Side-chain swaps in a minibinder against a bacterial EF-hand domain-containing protein

The target was an EF-hand domain-containing protein from a Deltaproteobacteria bacterium, or possibly one domain of it. Its site spanned helices, strands and loops, mixing nonpolar patches with acidic side chains and arginines.

The target sequence was: MSIIDLTNMAMEDTFEATILPKGEEAKLRLINIVTGTDKNNEAYMMPFFESVDDPYCKEFGDYLPLPNSDMSPKKLNDSKNRINSFLAAFDIDGSKEIVIEEVRGNEGWAILGIGTDQSDQPVNKISRYSSGQ

The 94-residue helical binder began as: MESEEEKRRRRKEDIRKFIKILEEGREYHKEKFPEKEATLEAIGDFVRSGKSDASDKYAKLDPNARRMFRVLLAAFAKTIDFDEFIEELKKLAS

Structure prediction before any mutation:
Amino acid sequence: MSIIDLTNMAMEDTFEATILPKGEEAKLRLINIVTGTDKNNEAYMMPFFESVDDPYCKEFGDYLPLPNSDMSPKKLNDSKNRINSFLAAFDIDGSKEIVIEEVRGNEGWAILGIGTDQSDQPVNKISRYSSGQ
Amino acid sequence: MESEEEKRRRRKEDIRKFIKILEEGREYHKEKFPEKEATLEAIGDFVRSGKSDASDKYAKLDPNARRMFRVLLAAFAKTIDFDEFIEELKKLAS
């Protein structure tokens, strides 16, 4: 298969991205972190990942609401725990402001699920982050 | 509906970005690891896992372009040297 043929296939609708198995641990690489505010002006960050081992795997992200004073005690605790798990899994220092250029490319492990994207197509999601020890 | 001409133009633009990313990645790799061979596989891995200007450009590609980059490298990085791969990409982008 020539490089021209593969490039054409990758650009056509017949190219299929893979979805990694639900419930198994996968090695991921952090591509980017997007920040913003939701409709209630509550801050969030969304890290985005690619698979380290499967170049065909569809990229996916996570949604991490940032802690704020309007959260219930349970929601606040869940927010902090998931953020801390993300930071630990990807070797990110949470004691200072995150500079994406310094953490982009970091690798980490997570247990994956399967959800749907905005076009109702399957996409992986983060069930939980793994420290990897 | 996007025409076939517009699809081909967008594809060529993405391939030009791949060439720039790989050439910049090779130069930084040579600077940082002068004792190591700068193979296509090594440069491709470095661009995706490193913290360079080339790595930033890779991350800023749209997701379909990043996937095309990864797929092309997976298919050819062990069988075509860097200069051969760049020459094939230039043909696609011409």
């Amino acid at each position: 298969m020539s490089i021209i043929d593969l490039t054409n296939m990758a650009m056509e609708d017949t190219f299929e991205a893979t979805i990694l198995p639900k419930g198994e641990e996968a090695k991921l690489r952090l591509i980017n972190i997007v920040t913003g505010t939701d409709k209630n002006n509550e801050a969030y960050m969304m890290p985005f990942f690619e698979s380290v081992d499967d170049p065909y795997c569809k990229e996916f992200g996570d949604y991490l609401p940032l802690p704020n004073s309007d959260m219930s005690p349970k929601k606040l605790n869940d927010s902090k725990n998931r953020i801390n798990s993300f930071l630990a899994a990807f070797d990110i220092d949470g004691s200072k402001e995150i500079v994406i250029e310094e953490v982009r490319g970091n690798e980490g492990w997570a247990i994956l699920g399967i959800g749907t994207d905005q076009s109702d197509q399957p996409v992986n999601k983060i069930s939980r982050y793994s420290s990897g020890q | 509906m996007e025409s076939e001409e517009e699809k081909r133009r967008r594809r060529k633009e993405d391939i030009r970005k791949f060439i720039k990313i790989l050439e910049e990645g090779r130069e930084y790799h040579k600077e940082k690891f002068p004792e190591k061979e700068a193979t296509l596989e090594a440069i491709g891995d470095f661009v995706r896992s490193g913290k360079s200007d080339a790595s930033d450009k890779y991350a800023k590609l749209d997701p379909n372009a990043r996937r095309m980059f990864r797929v092309l490298l997976a298919a050819f990085a062990k069988t075509i040297d860097f200069d051969e791969f760049i020459e094939e990409l230039k043909k696609l982008a011409s």

All structures were computed, and each change in binding reflects a model's assessment of the interface rather than a measurement. Each round altered the parent sequence, the best binder so far, and swaps were carried forward only where stated.

Round 1 changed arginine 48 to leucine and alanine 74 to valine. The arginine had sat near target Arg29, and the alanine against target Pro55. The pair likely disfavored complex formation. Val74 still met the proline, but Leu48 only grazed Arg29, and binder Tyr58 lost its hydrogen bond to target Glu50, perhaps outweighing any relief of charge repulsion.

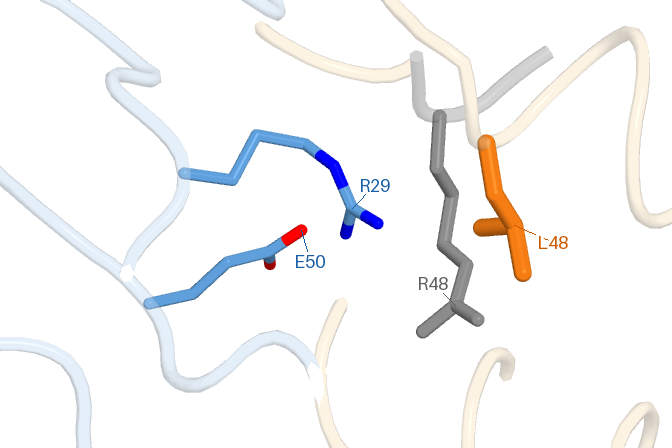
Arginine 48 to leucine near target Arg29 and Glu50, with the old side chain gray, the new one orange and target residues blue. These views use one predicted model apiece and draw its polar contacts as dashes; the description keeps to bonds found in a majority of the models.

Round 2 changed arginine 70 to tyrosine in helix 4. The arginine had formed salt bridges with target Glu50 and Glu59 and hydrogen bonds to the backbone of target Pro55 and Cys57. The predicted verdict was an impaired binder. Tyr70 bonded instead to the backbone of target Ser51 and Val52, apparently a poor exchange for the charge pairing.

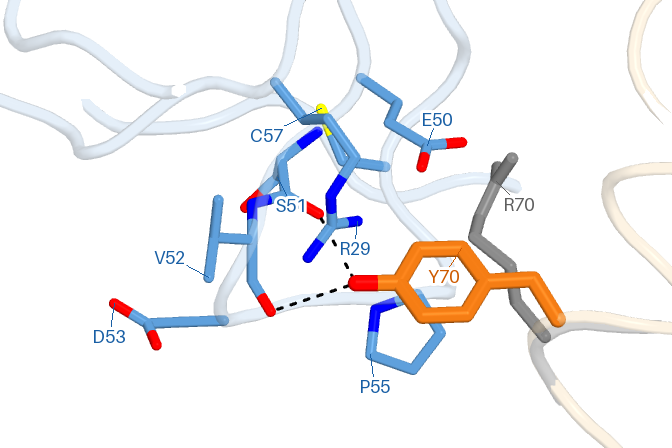
Arginine 70 to tyrosine among target Glu50, Ser51, Val52 and Pro55.

Round 3 changed phenylalanine 76 to tyrosine and glutamate 88 to glycine. Both had touched target Ile3, and the ring also met target Ser2 and Leu6. The swaps improved predicted binding and were carried forward. Tyr76 lay against target Ile4, Leu6 and Met9, Gly88 made little contact, and binder Phe85 reached Leu6. Better nonpolar packing may explain the gain, though neither swap was tested alone.

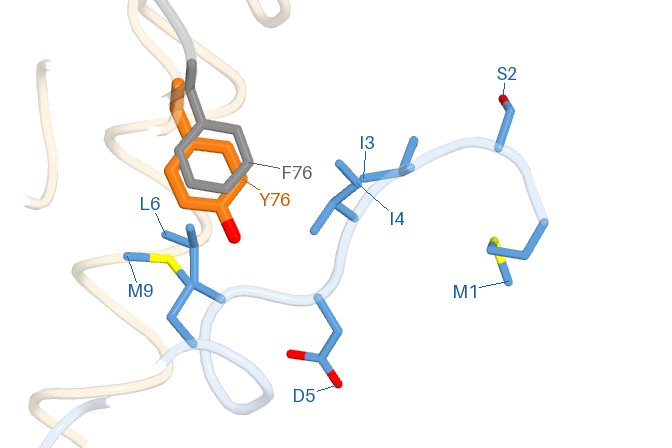
Phenylalanine 76 to tyrosine beside target Ile3, Ile4, Leu6 and Met9.

Round 4 changed tyrosine 58 to phenylalanine, arginine 67 to phenylalanine and methionine 68 to glutamine. The tyrosine had bonded to target Glu50 and the arginine to the backbone of target Phe15, against which the methionine rested. The modelled grip loosened. Phe58 had no stable partner, Phe67 made only packing contacts, and Gln68 moved to target Met11. The missing hydrogen bonds were a plausible cause.

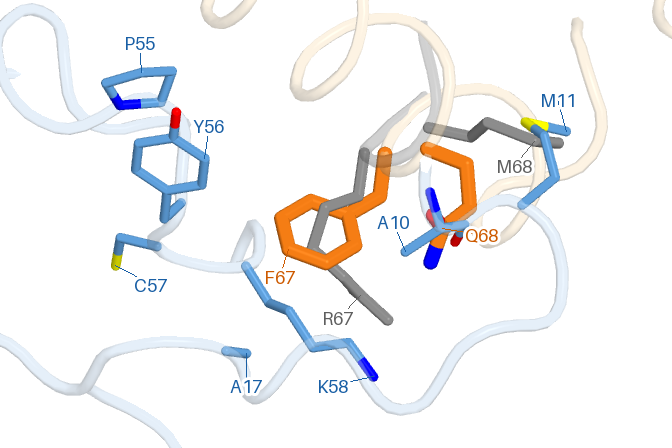
Arginine 67 to phenylalanine and methionine 68 to glutamine near target Met11, Ala17 and Tyr56.

Round 5 repeated arginine 70 to tyrosine in the updated parent sequence, where the arginine still bridged target Glu50 and Glu59. The swap was predicted to disfavor complex formation strongly. The ring again bonded to target Ser51 and Val52, and binder Tyr58 lost Glu50, suggesting that arginine supported a wider polar network.

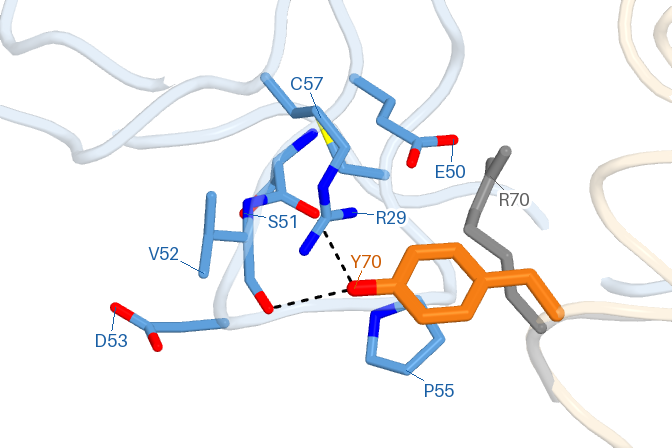
Arginine 70 to tyrosine beside target Glu50, Ser51, Val52 and Cys57.

Round 6 changed arginine 67 to lysine, valine 71 to alanine and tyrosine 76 to glutamate. The first two had contacted target Phe15 and Tyr56, and the third the patch around target Leu6. The model's verdict was a severely impaired binder. The pose shifted, Lys67 and Ala71 scarcely reached the target, and Glu76 moved to target Ser2 and Ile3. Smaller or more polar side chains probably covered these nonpolar surfaces poorly.

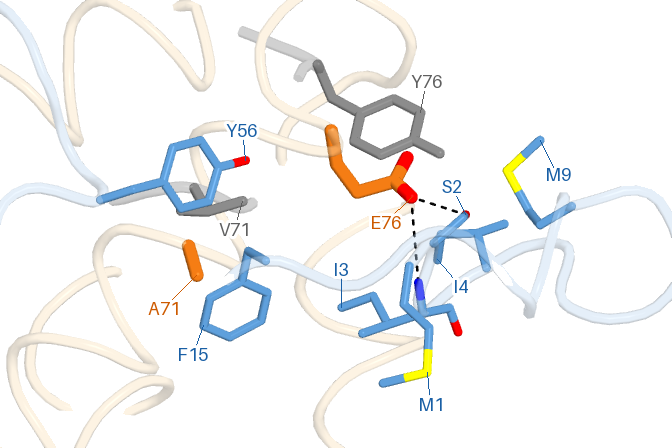
Tyrosine 76 to glutamate and valine 71 to alanine near target Ile3, Met9, Phe15 and Tyr56.

Round 7 changed serine 55 to aspartate and methionine 68 to serine. The original serine had grazed target Arg104, while the methionine leaned on target Phe15. The swaps weakened predicted binding. In a shifted pose, Asp55 formed no salt bridge and Ser68 bonded to the backbone of target Ala10. New salt bridges from binder helix 1 apparently could not offset the lost packing.

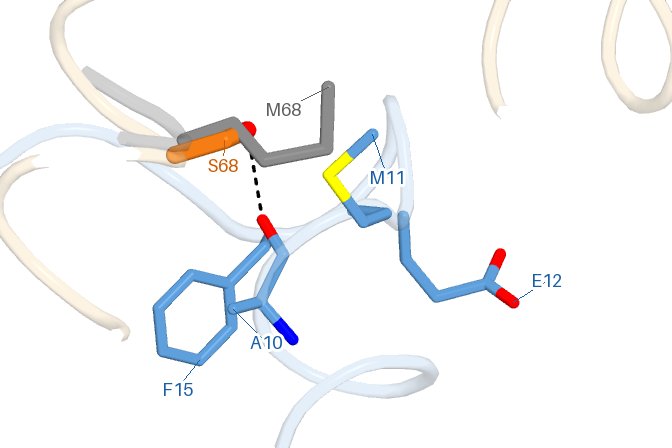
Methionine 68 to serine beside target Ala10 and Phe15.

Round 8 changed arginine 11 to histidine, methionine 68 to tryptophan and alanine 74 to aspartate. The arginine had brushed target Met11 and Glu12, and the others met target Phe15 and Pro55, respectively. The computed grip loosened greatly. Trp68 covered target Met9, Ala10 and Phe15, but His11 lacked a steady partner and Asp74 hardly met Pro55. Bulk at 68 or charge beside the proline may have been responsible.

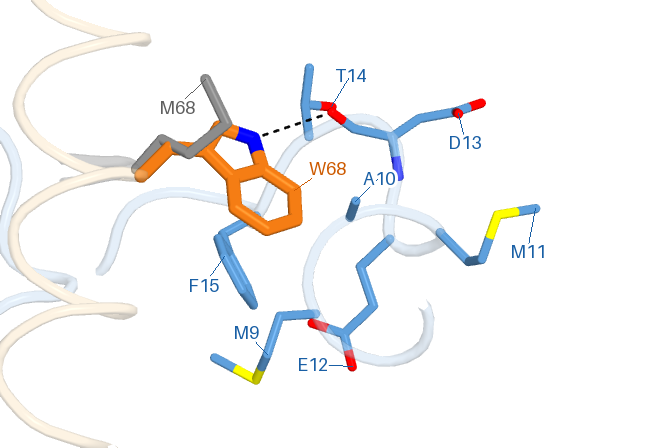
Methionine 68 to tryptophan among target Met9, Ala10 and Phe15.

Round 9 changed proline 63 to serine, at a position in marginal contact with target Glu59. This likely left complex formation about the same, and the parent sequence stood. Ser63 hydrogen-bonded to that glutamate, perhaps gaining little over bonds to water.

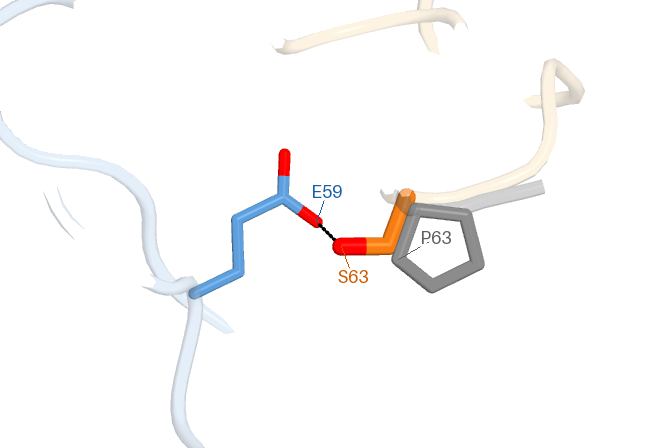
Proline 63 to serine beside target Glu59.

Round 10 changed arginine 48 to phenylalanine, where helix 2 lay against target Arg29. The prediction was a much poorer binder. The ring only skimmed Arg29, binder Tyr58 lost target Glu50, and binder Arg66 left target Ile31. Removing the like charge seemingly did not repay these losses.

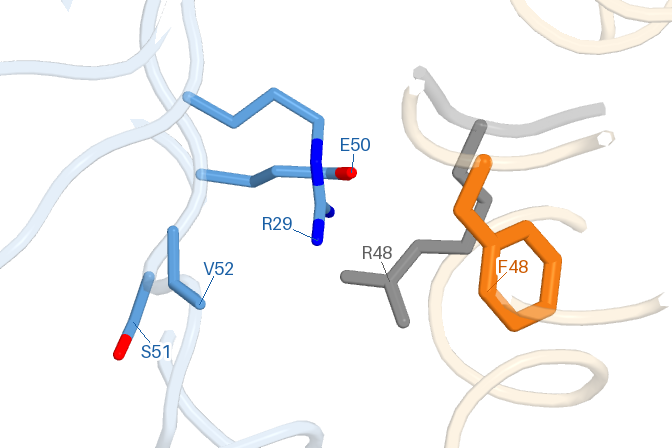
Arginine 48 to phenylalanine near target Arg29 and Glu50.

Round 11 changed serine 49 to threonine, arginine 67 to alanine and glycine 88 to tyrosine. Only the arginine had made substantial contacts, with target Phe15, Ala17 and Tyr56. The swaps sharply weakened predicted binding. Thr49 remained peripheral and Tyr88 reached target Ile3, but Ala67 merely rested on Phe15. Its lost backbone bond may have contributed, as may contacts lost by binder Lys51 and Arg70.

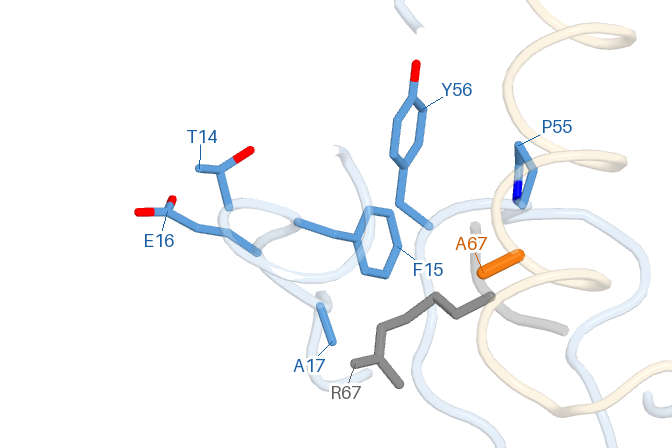
Arginine 67 to alanine among target Phe15, Ala17 and Tyr56.

Round 12 changed arginine 48 to tyrosine, again opposite target Arg29. The modelled grip tightened, and the swap entered the parent sequence. Tyr48 lay against Arg29 without charge repulsion, and binder Tyr58 kept target Glu50, although binder Arg70 lost its bridge to target Glu59. The contrast with phenylalanine implicated the hydroxyl, but the contacts showed no hydrogen bond to explain it.

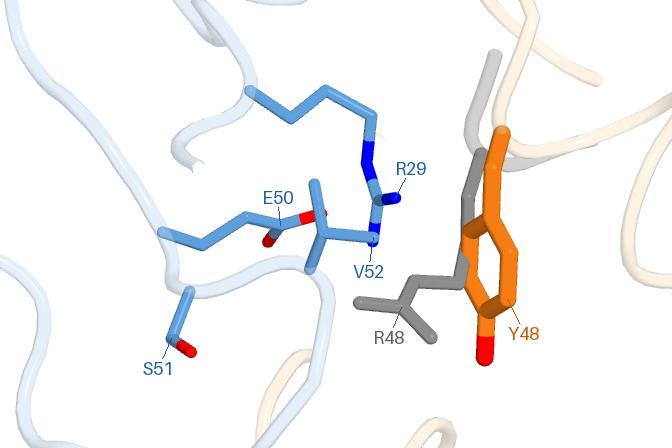
Arginine 48 to tyrosine near target Arg29 and Glu50.

Round 13 changed tyrosine 48 to leucine and proline 63 to serine, replacing residues that rested on target Arg29 and Glu59, respectively. The pair likely disfavored complex formation. Leu48 made a backbone hydrogen bond with Arg29, and Ser63 hardly reached Glu59. Since the serine alone had earlier been neutral, losing the ring was the likelier cause.

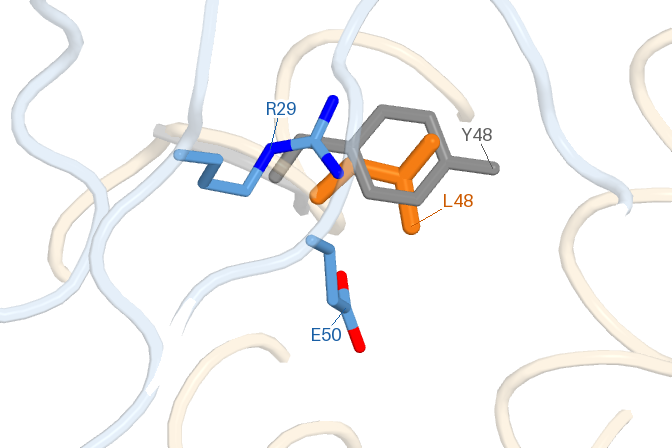
Tyrosine 48 to leucine beside target Arg29 and Glu50.

Round 14 changed serine 49 to proline, valine 71 to isoleucine and alanine 75 to leucine. The serine had been peripheral, the valine nestled among target Phe15, Pro55 and Tyr56, and the alanine met target Met9. The computed verdict was a greatly impaired binder. Pro49 reached target Arg29 and Ile71 kept the valine's partners, but Leu75 left Met9 and binder Tyr58 lost target Glu50. Helix strain from proline or crowding by the larger residues was possible.

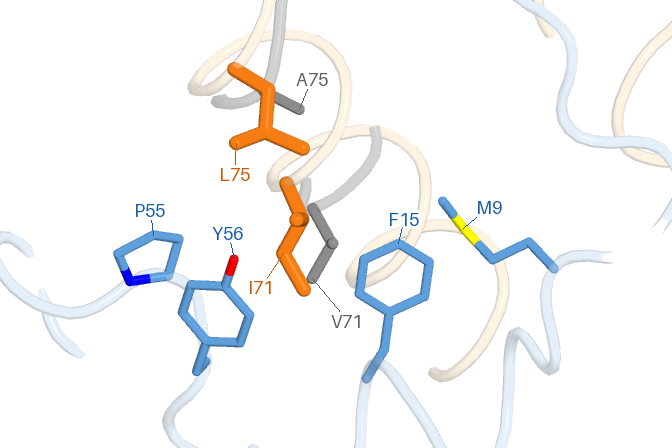
Valine 71 to isoleucine and alanine 75 to leucine near target Met9, Phe15, Pro55 and Tyr56.

Round 15 changed arginine 66 to lysine, arginine 70 to phenylalanine and alanine 74 to leucine. The arginines had paired with target Glu59 and Glu50, respectively, and the alanine touched target Pro55. The swaps greatly weakened predicted binding. The binder could not be placed reliably, so disruption of the charge network remained only a plausible explanation.

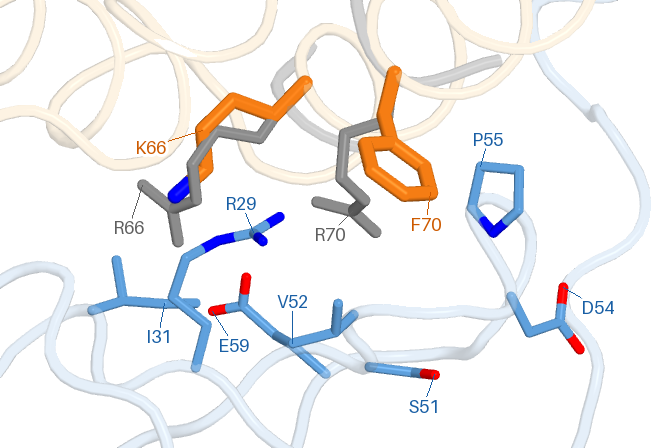
Arginine 70 to phenylalanine and arginine 66 to lysine, laid onto the earlier pose, near target Ile31, Pro55 and Glu59.

Round 16 changed proline 63 to serine, alanine 75 to lysine and glutamate 84 to lysine. These had touched target Glu59, Met9 and, faintly, Ser2, respectively. The combination likely favored complex formation and was carried forward. Lys75 kept Met9 while adding a salt bridge to target Asp13 and a hydrogen bond to target Tyr56, whereas Ser63 and Lys84 made little contact. Lysine's nonpolar stem and charged tip seemed suited to position 75, although its contribution was not isolated.

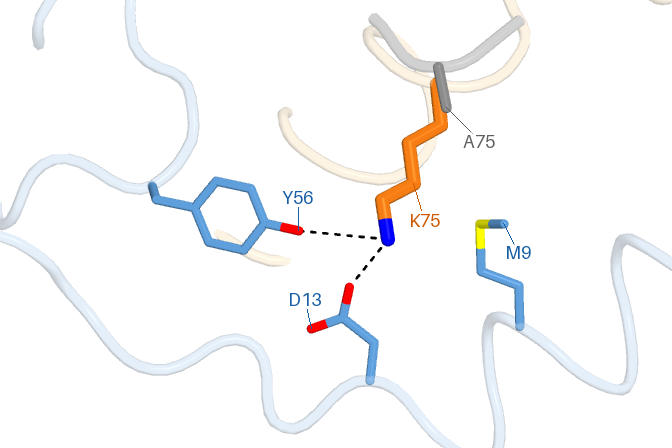
Alanine 75 to lysine among target Met9, Asp13 and Tyr56.

Round 17 changed tyrosine 58 to leucine and lysine 75 to glutamate, replacing the partners of target Glu50 and Asp13. The predicted grip loosened markedly. Leu58 found no lasting contact, and Glu75 kept target Met9 and Tyr56 but lacked the salt bridge. Either the missing hydroxyl or the reversed charge could have been costly.

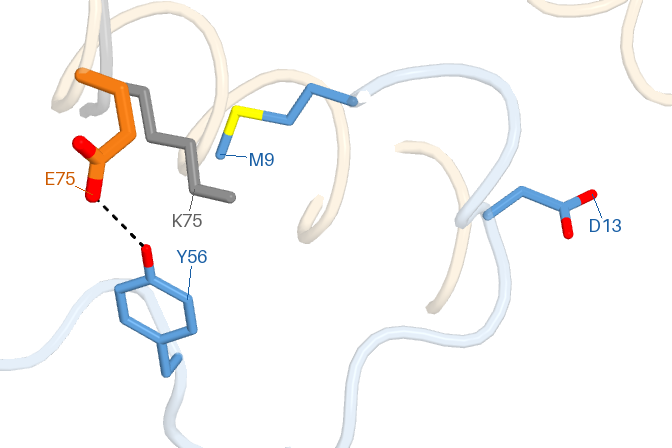
Lysine 75 to glutamate among target Met9, Asp13 and Tyr56.

The best design came from round 16 and carried Tyr48, Ser63, Lys75, Tyr76, Lys84 and Gly88. Its interface was confidently modelled, and its predicted binding far exceeded that of the start.

Its sequence was: MESEEEKRRRRKEDIRKFIKILEEGREYHKEKFPEKEATLEAIGDFVYSGKSDASDKYAKLDSNARRMFRVLLAKYAKTIDFDKFIEGLKKLAS

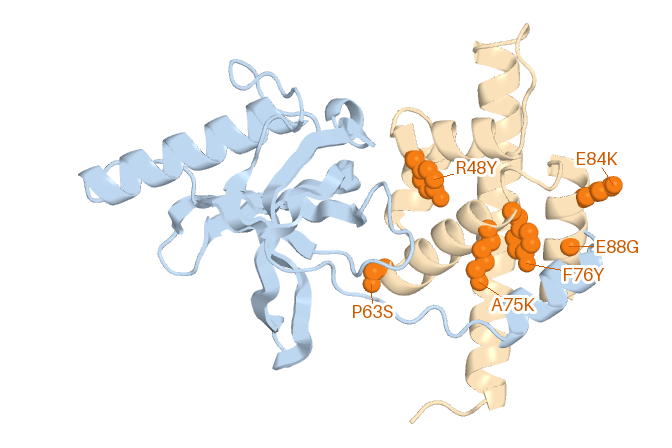
The final complex, with the target pale blue, the binder pale orange and side chains that differ from the start as orange spheres.

The predictions favored an interface centered on binder helix 4. Arg70 paired with target Glu50 and Glu59, Arg66 shared Glu59, Arg67 bonded to the backbone of target Phe15, and Lys75 reached target Asp13. Between them, binder Met68, Val71 and the small Ala74 supplied nonpolar contact with target Phe15 and Pro55. Tyrosine was favored at binder positions 48, 58 and 76, facing target Arg29, Glu50 and the Leu6 patch, respectively.

The clearest swaps to avoid were arginine 70 to tyrosine and arginine 48 to phenylalanine. Less directly, because the swaps came in groups, the predictions also favored keeping the hydroxyl at 58, arginine at 67 and the existing sizes at 68, 71 and 74, and avoiding acidic side chains at binder positions 74 to 76.